The binder covers a stretch of β-sheet on 5-hydroxyisourate hydrolase from Pseudomonadota, along with a threonine-rich loop and the end of the chain. This surface mixes leucines and tyrosines with histidines and small polar residues. None of these binders has been made or tested, so all structures and binding effects are predictions.

The target sequence is: MAKAWLRMCLGALLVLLSSQPCVADDNPLSVHVLNTTTGLPSANVSVTLDKKIDGHWQPLAQALTDAQGRVKQLYPAQQAMQSGVYRVTFQTGQWFEQRGEKTFFPEASVVFSVDGTVAHYHIPLLISPYGYSTYRGN

The starting design, a 63-residue minibinder that presents four strands to the target, is: MSDEERIELAYEEAKKRGLTPLRLYNDEEAGIIVLISKGEYASYVILVDEKGNIEVIFFPYKQ

Predicted structure:
């Protein structure tokens, strides 16, 4: 009786631990920075997120890009992304300067609209000292 | 179009332009194949969307 109960409890705990699946990323906003001169991702780029409220930019978040040049979860945790106009600003001037390069652009910003029809937004940035670009797929 | 077909299109475009490929990225979140390539006076980024449409963006090395 006691041995069967104990084995049943241990089996249940093991199944719960072994049944922890990969957590799906449900954050509504990610970014990615690629250096077009080297072809490498740009790690440790400072990134800020603002929302336009009553004609003014209100800060929502800040982060640094990881080793793959990404911020996977830029939107504040456990908050639904509201419709509106947003701005992501990348401190690319500081990033280039720390690497001994001058740039015309002290920073790079991407302004985009959220209308509630898409669950996830991805803002890629291609950078060089003399230009930057973004792109959007289907 | 498959990822392999879009990657092939990106490399073919680089070859047609006489560019040296540096790095390939599959930006799955955007549905875009990204091939960063080097030319004599600029870097060229070749983008291939899910339908096989190609866009090329160049980044001059100097002002």

Mutations are always in the binder, and each mutant is built from, and compared with, the best design so far.

## L22I, E29D and L47A

Is the L22I, E29D, L47A mutant a weaker or stronger partner for the target? Far weaker, the prediction says, and the starting design stays.

The binder's loop residue E29 hydrogen-bonds to target S30, H120 and H122 and forms a salt bridge with R70. In the binder's strands, L47 rests on target Y135, while L22 only grazes the threonine loop. The mutant cannot be placed reliably on the target. Shortening E29 or L47 may leave their partners out of reach, but the effects cannot be separated.

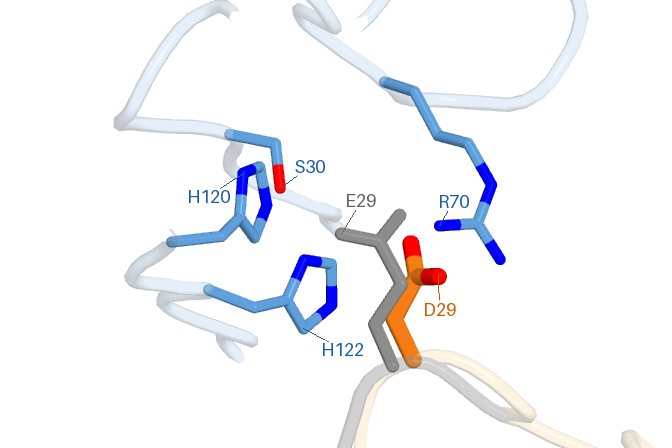
E29D beside target S30, R70, H120 and H122, with the old side chain gray, the new one orange and target residues blue. Throughout, dashed lines are the polar contacts of just the one model drawn; only those that persist from model to model count as bonds in the text.

## I32M

How does binding shift, if at all, with I32M? It is predicted to shift upward, making this the best design so far.

In the binder's second strand, I32 lies against target Y135 and G137. Methionine keeps only the Y135 contact, but the backbone of binder A30 gains a hydrogen bond to that of G137. The flexible, unbranched side chain may let the two backbones settle together.

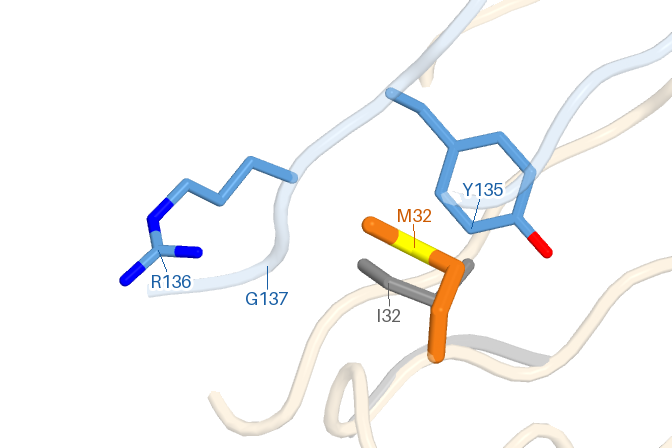
I32M with target Y135, R136 and G137.

## E50K

Assume E50K is introduced. Is binding predicted to drop? No, it stays about level, and the mutation is not kept.

The binder's loop residue E50 only brushes target N138, and lysine finds no lasting partner. Reversing a charge this far toward the edge seems to matter little.

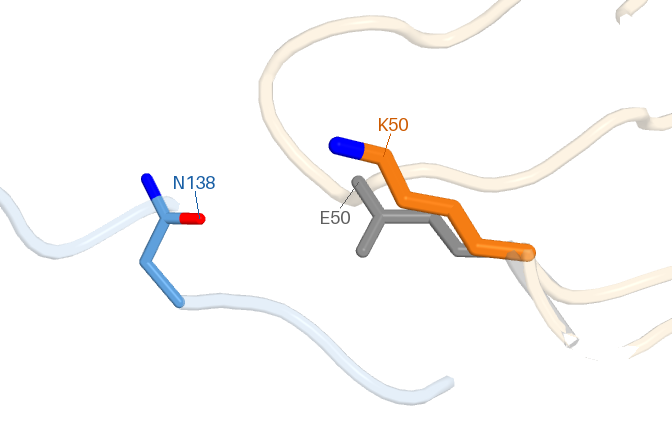
E50K near target N138.

## Y25R, I36V and I57Q

Are Y25R, I36V and I57Q together harmful or helpful? Harmful, according to the prediction, so they are dropped.

All three sit in strands. Binder Y25 packs against target L34 and G39 and hydrogen-bonds to the G39 backbone; arginine lies on L34 and P41 without that bond. The smaller V36 no longer reaches target L34, and binder S43 stops packing against target T36. Q57 gains hydrogen bonds to target S133 and the T134 backbone, and binder R23 gains one to the G39 backbone, but these apparently cannot offset the losses.

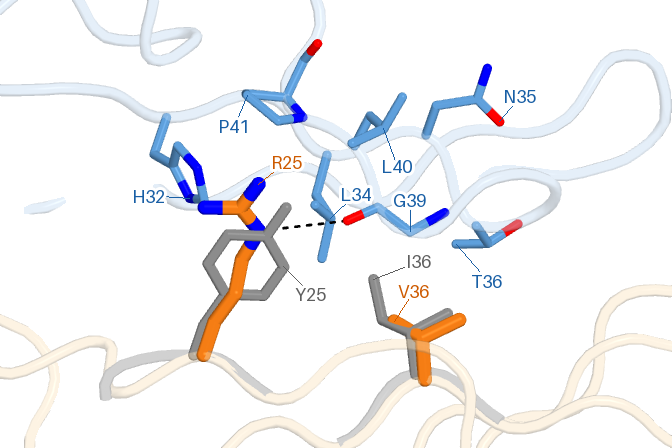
Y25R and I36V among target residues including L34, T36, G39 and P41.

## R23L, S43Y and P60W

Does the R23L, S43Y, P60W mutant enhance binding? No, it sharply reduces predicted binding and is discarded.

Among these binder strand residues, R23 covers target G39, S43 sits against target T36 and hydrogen-bonds to its backbone, and P60 has no regular contact. The mutant has no dependable docked position. A tyrosine may not fit where serine does, though either of the other mutations could be responsible.

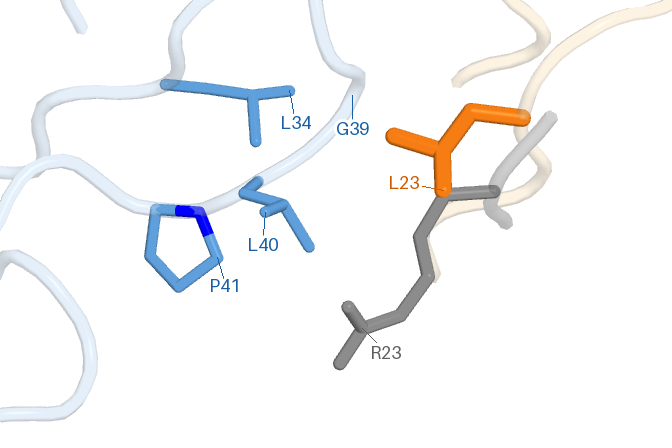
R23L with target L34, G39, L40 and P41.

## Y41E, E50K and K62S

Do Y41E, E50K and K62S make a weaker or stronger partner? Stronger, by prediction, and all three join I32M in the best design so far.

The contacts do not explain why. These are binder loop positions: neither residue at 41 engages the target, 50 loses its faint touch on target N138, and 62 skims target Y130 before and after. E50K alone changes little, so the gain presumably involves the other two or the combination.

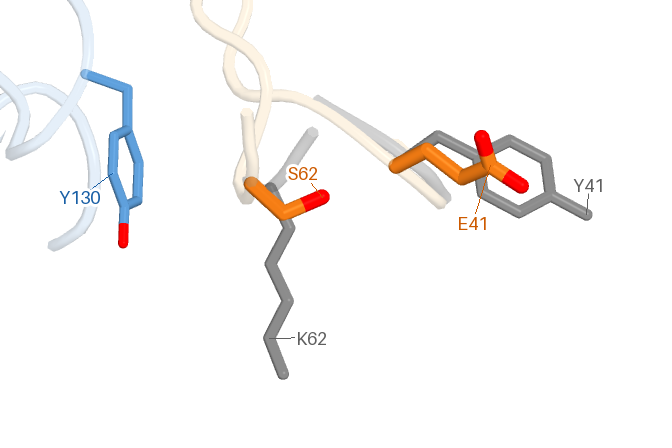
K62S and Y41E, with target Y130.

## E29Y, V34M and P60Q

Which way does binding move with E29Y, V34M and P60Q? It is predicted to fall steeply, so none is retained.

Tyrosine at binder position 29 lies against target H120 and H122 but loses the glutamate's hydrogen bonds to S30 and H120. Binder D27 also loses its bond to H122. In the second strand, M34 extends beyond valine's partner, target Y135, to L34 and L126, while Q60 remains peripheral. Extra packing seems a poor substitute for the polar network, and the longer methionine might also crowd the interface.

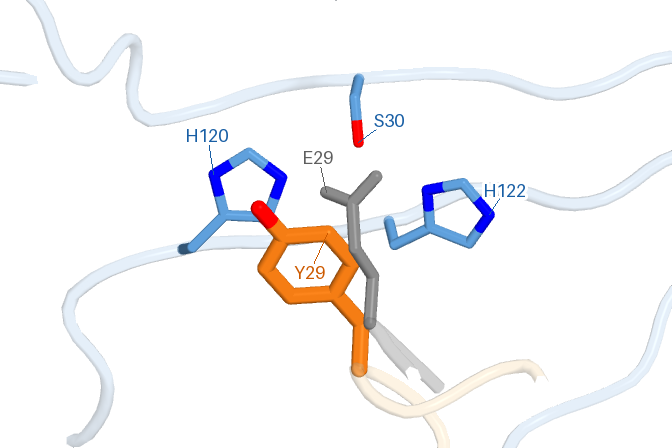
E29Y with target S30, H120 and H122.

## K38R

Suppose the binder carries K38R. Is binding predicted to drop? No, it holds roughly steady, and K38 stays.

This second-strand lysine has no consistent target contact. Arginine keeps the positive charge and just reaches target T37, apparently too lightly to matter.

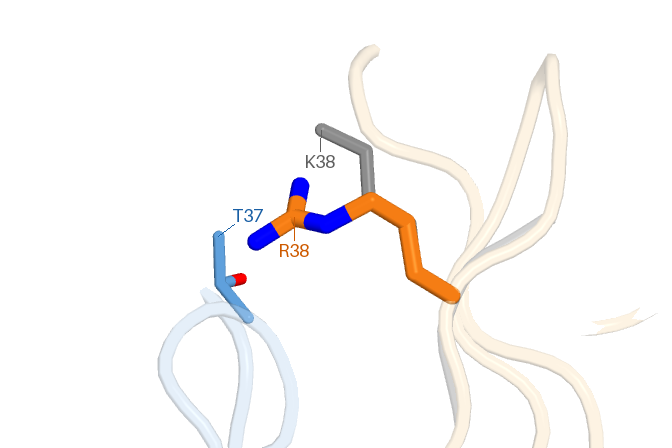
K38R near target T37.

## R23H, A30Q and V45Y

Does combining R23H, A30Q and V45Y hurt or help? It hurts predicted binding badly, and the mutant is set aside.

Binder R23 covers target G39. The loop residue A30 nestles against target Y135 and bonds to G137 through its backbone, while V45, in the third strand, packs against target T36 and L126. The mutant yields no trustworthy complex. Alanine and valine may occupy spaces too tight for glutamine and tyrosine, although neither change is examined alone.

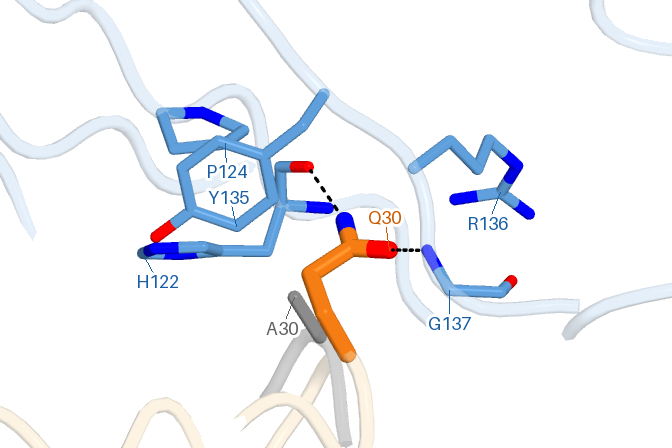
A30Q with target H122, P124, Y135, R136 and G137.

## K16R

Does K16R enhance binding? No, predicted binding is essentially unaltered, and the mutation is left out.

Position 16 is in the binder's helix, where neither lysine nor arginine holds a contact with the target. A swap that preserves charge has little to act on here.

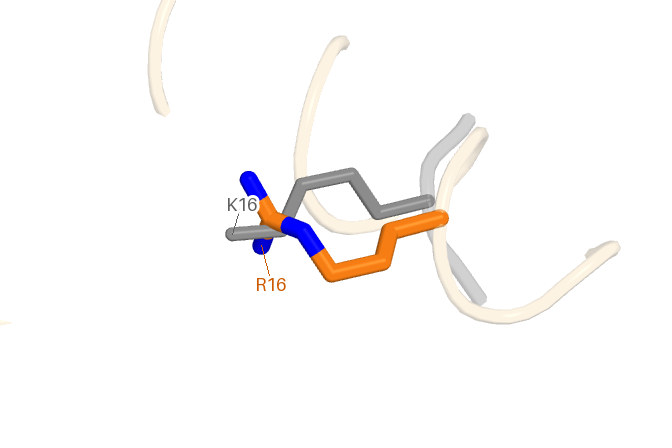
K16R, with no target residue close enough to be drawn.

## Y25L, E29Q and D49Y

Is the binder a weaker or stronger partner with Y25L, E29Q and D49Y? Weaker in the prediction, so the best design so far stands.

Leucine at binder position 25 only grazes target L34 and lacks the hydroxyl to bond with the G39 backbone. Q29 hydrogen-bonds to target H120 and H122, and through its backbone to N138, but gives up S30 and the negative charge. Y49, in the third strand, turns a light touch on target G137 into packing. Losing Y25 is a plausible cause, since the Y25R mutant also falls back, but losing E29 may contribute.

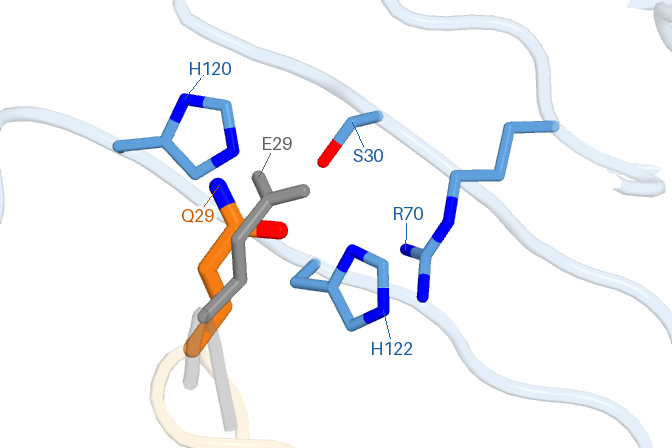
E29Q with target S30, R70, H120 and H122.

## L22F, D27G and E29I

What happens to binding with L22F, D27G and E29I? It shifts far downward in the prediction, and all three are dropped.

Binder D27, in the first strand, hydrogen-bonds to target H122 and Y135; glycine has no side chain to do so. I29 leaves the glutamate's polar partners for target H32 and L34, with a backbone bond to Y135, and F22 settles on target T38 and G39. Binder A30, V34 and S43 also lose contacts, suggesting that the binder slips without its two acidic anchors.

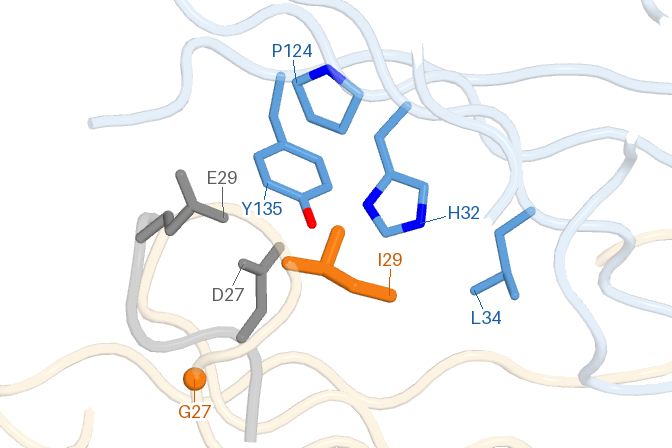
E29I and D27G with target H32, L34, P124 and Y135, the old binder laid onto the new pose.

## L22T, R23Y and I36T

If L22T, R23Y and I36T go in together, is binding predicted to drop? Yes, heavily, so they are not carried forward.

Binder T22 remains marginal, while Y23 spreads from target G39 onto L34 and P41. Binder Y25 moves from L34 to H32 and loses its bond to the G39 backbone. Threonine at binder position 36 no longer packs against target T36, and neither does binder S43. The new ring may displace Y25, while the smaller, polar threonine may fill isoleucine's place poorly.

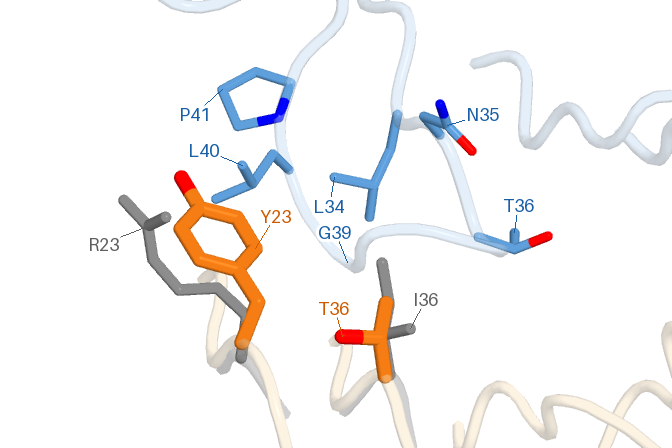
I36T and R23Y among target residues including L34, T36, G39 and P41.

## I36Y

Is I36Y harmful or helpful? It is predicted to be very harmful, and I36 stays.

Binder I36 fits against target L34, T36 and G39. Tyrosine leaves L34, reaches T38 and hydrogen-bonds to the backbones of target T36 and T37. Binder R23 and E29 gain bonds too, but D27 loses its bond to target H122, and S43 its packing on target T36. As this mutation comes alone, the loss belongs to position 36, where a bulky ring probably disturbs the neighbouring fit.

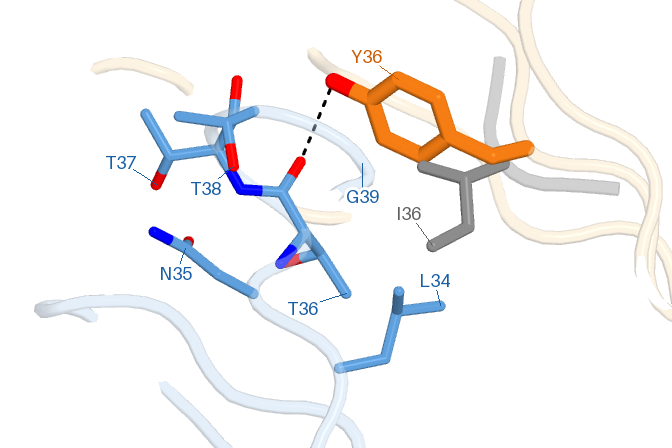
I36Y with target L34, N35, T36, T37, T38 and G39.

## A30G, I36T and V45F

Do A30G, I36T and V45F improve binding? No, they greatly reduce it in the prediction and are discarded.

Glycine removes the methyl group that the binder sets against target Y135. Threonine adds polarity beside target L34, and phenylalanine adds bulk where valine meets target T36 and L126. No convincing binding arrangement emerges. Both mutants with a ring at position 45 behave this way, which hints at limited room without isolating the cause.

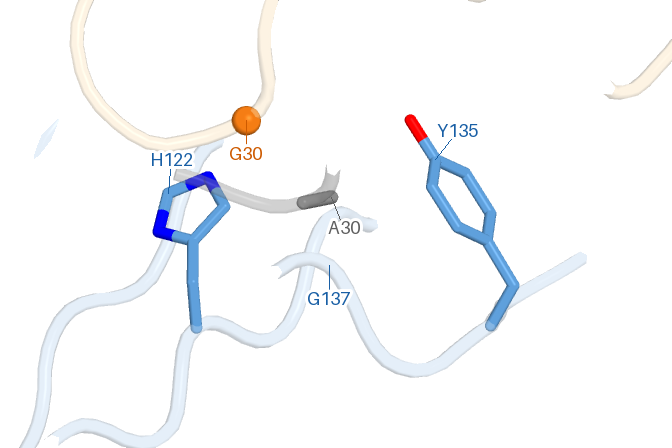
A30G with target H122, Y135 and G137.

## E8K, L24V and F58R

Is the E8K, L24V, F58R mutant a weaker or stronger partner? Stronger, as predicted, and it becomes the best design so far.

Position 8 is in the binder's helix, 24 in its first strand and 58 in its fourth. None keeps a contact with the target before or after, so contacts leave the gain unexplained. Added positive charge or altered packing within the binder might contribute.

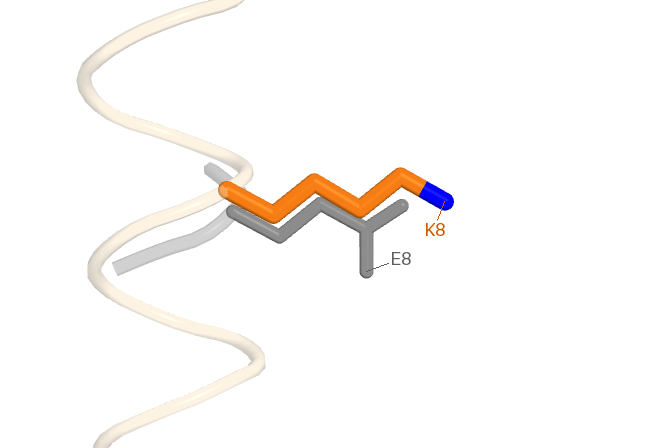
E8K, with no target residue near enough to be drawn.

## What the target favors

The best design overall carries E8K, L24V, I32M, Y41E, E50K, F58R and K62S. It is predicted to bind far better than the starting design, with a confidently modelled interface.

Its sequence is: MSDEERIKLAYEEAKKRGLTPLRVYNDEEAGMIVLISKGEEASYVILVDKKGNIEVIRFPYSQ

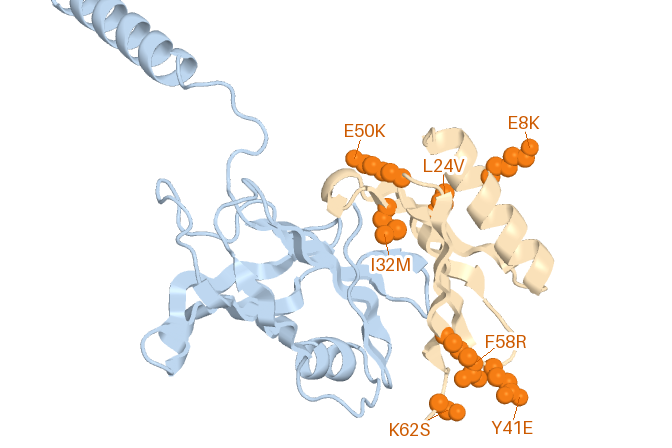
The whole final complex, with the target pale blue, the binder pale orange and side chains that differ from the start as orange spheres.

The predictions favor acidic side chains at binder positions 27 and 29, where D27 bonds to target H122 and Y135, and E29 to S30, H120 and R70. They favor nonpolar packing around target Y135 from binder A30, M32, V34 and L47, with methionine at 32 the one individually demonstrated gain.

Along the threonine loop, they favor Y25 for both its ring and its hydroxyl, R23 over target G39, and compact I36, S43 and V45 against target T36. Binder F59 spans target T36, L126, S128 and G131 through S133, but is never varied, so its importance is inferred from contacts alone.

The predictions argue against a bulky ring at binder position 36. Less certainly, because the mutations come in groups, they argue against rings at 43 and 45, smaller residues at 36, and replacing Y25, D27 or E29. New contacts often come at the expense of existing ones here, so the predictions favor preserving this central fit while exploring the positions around it.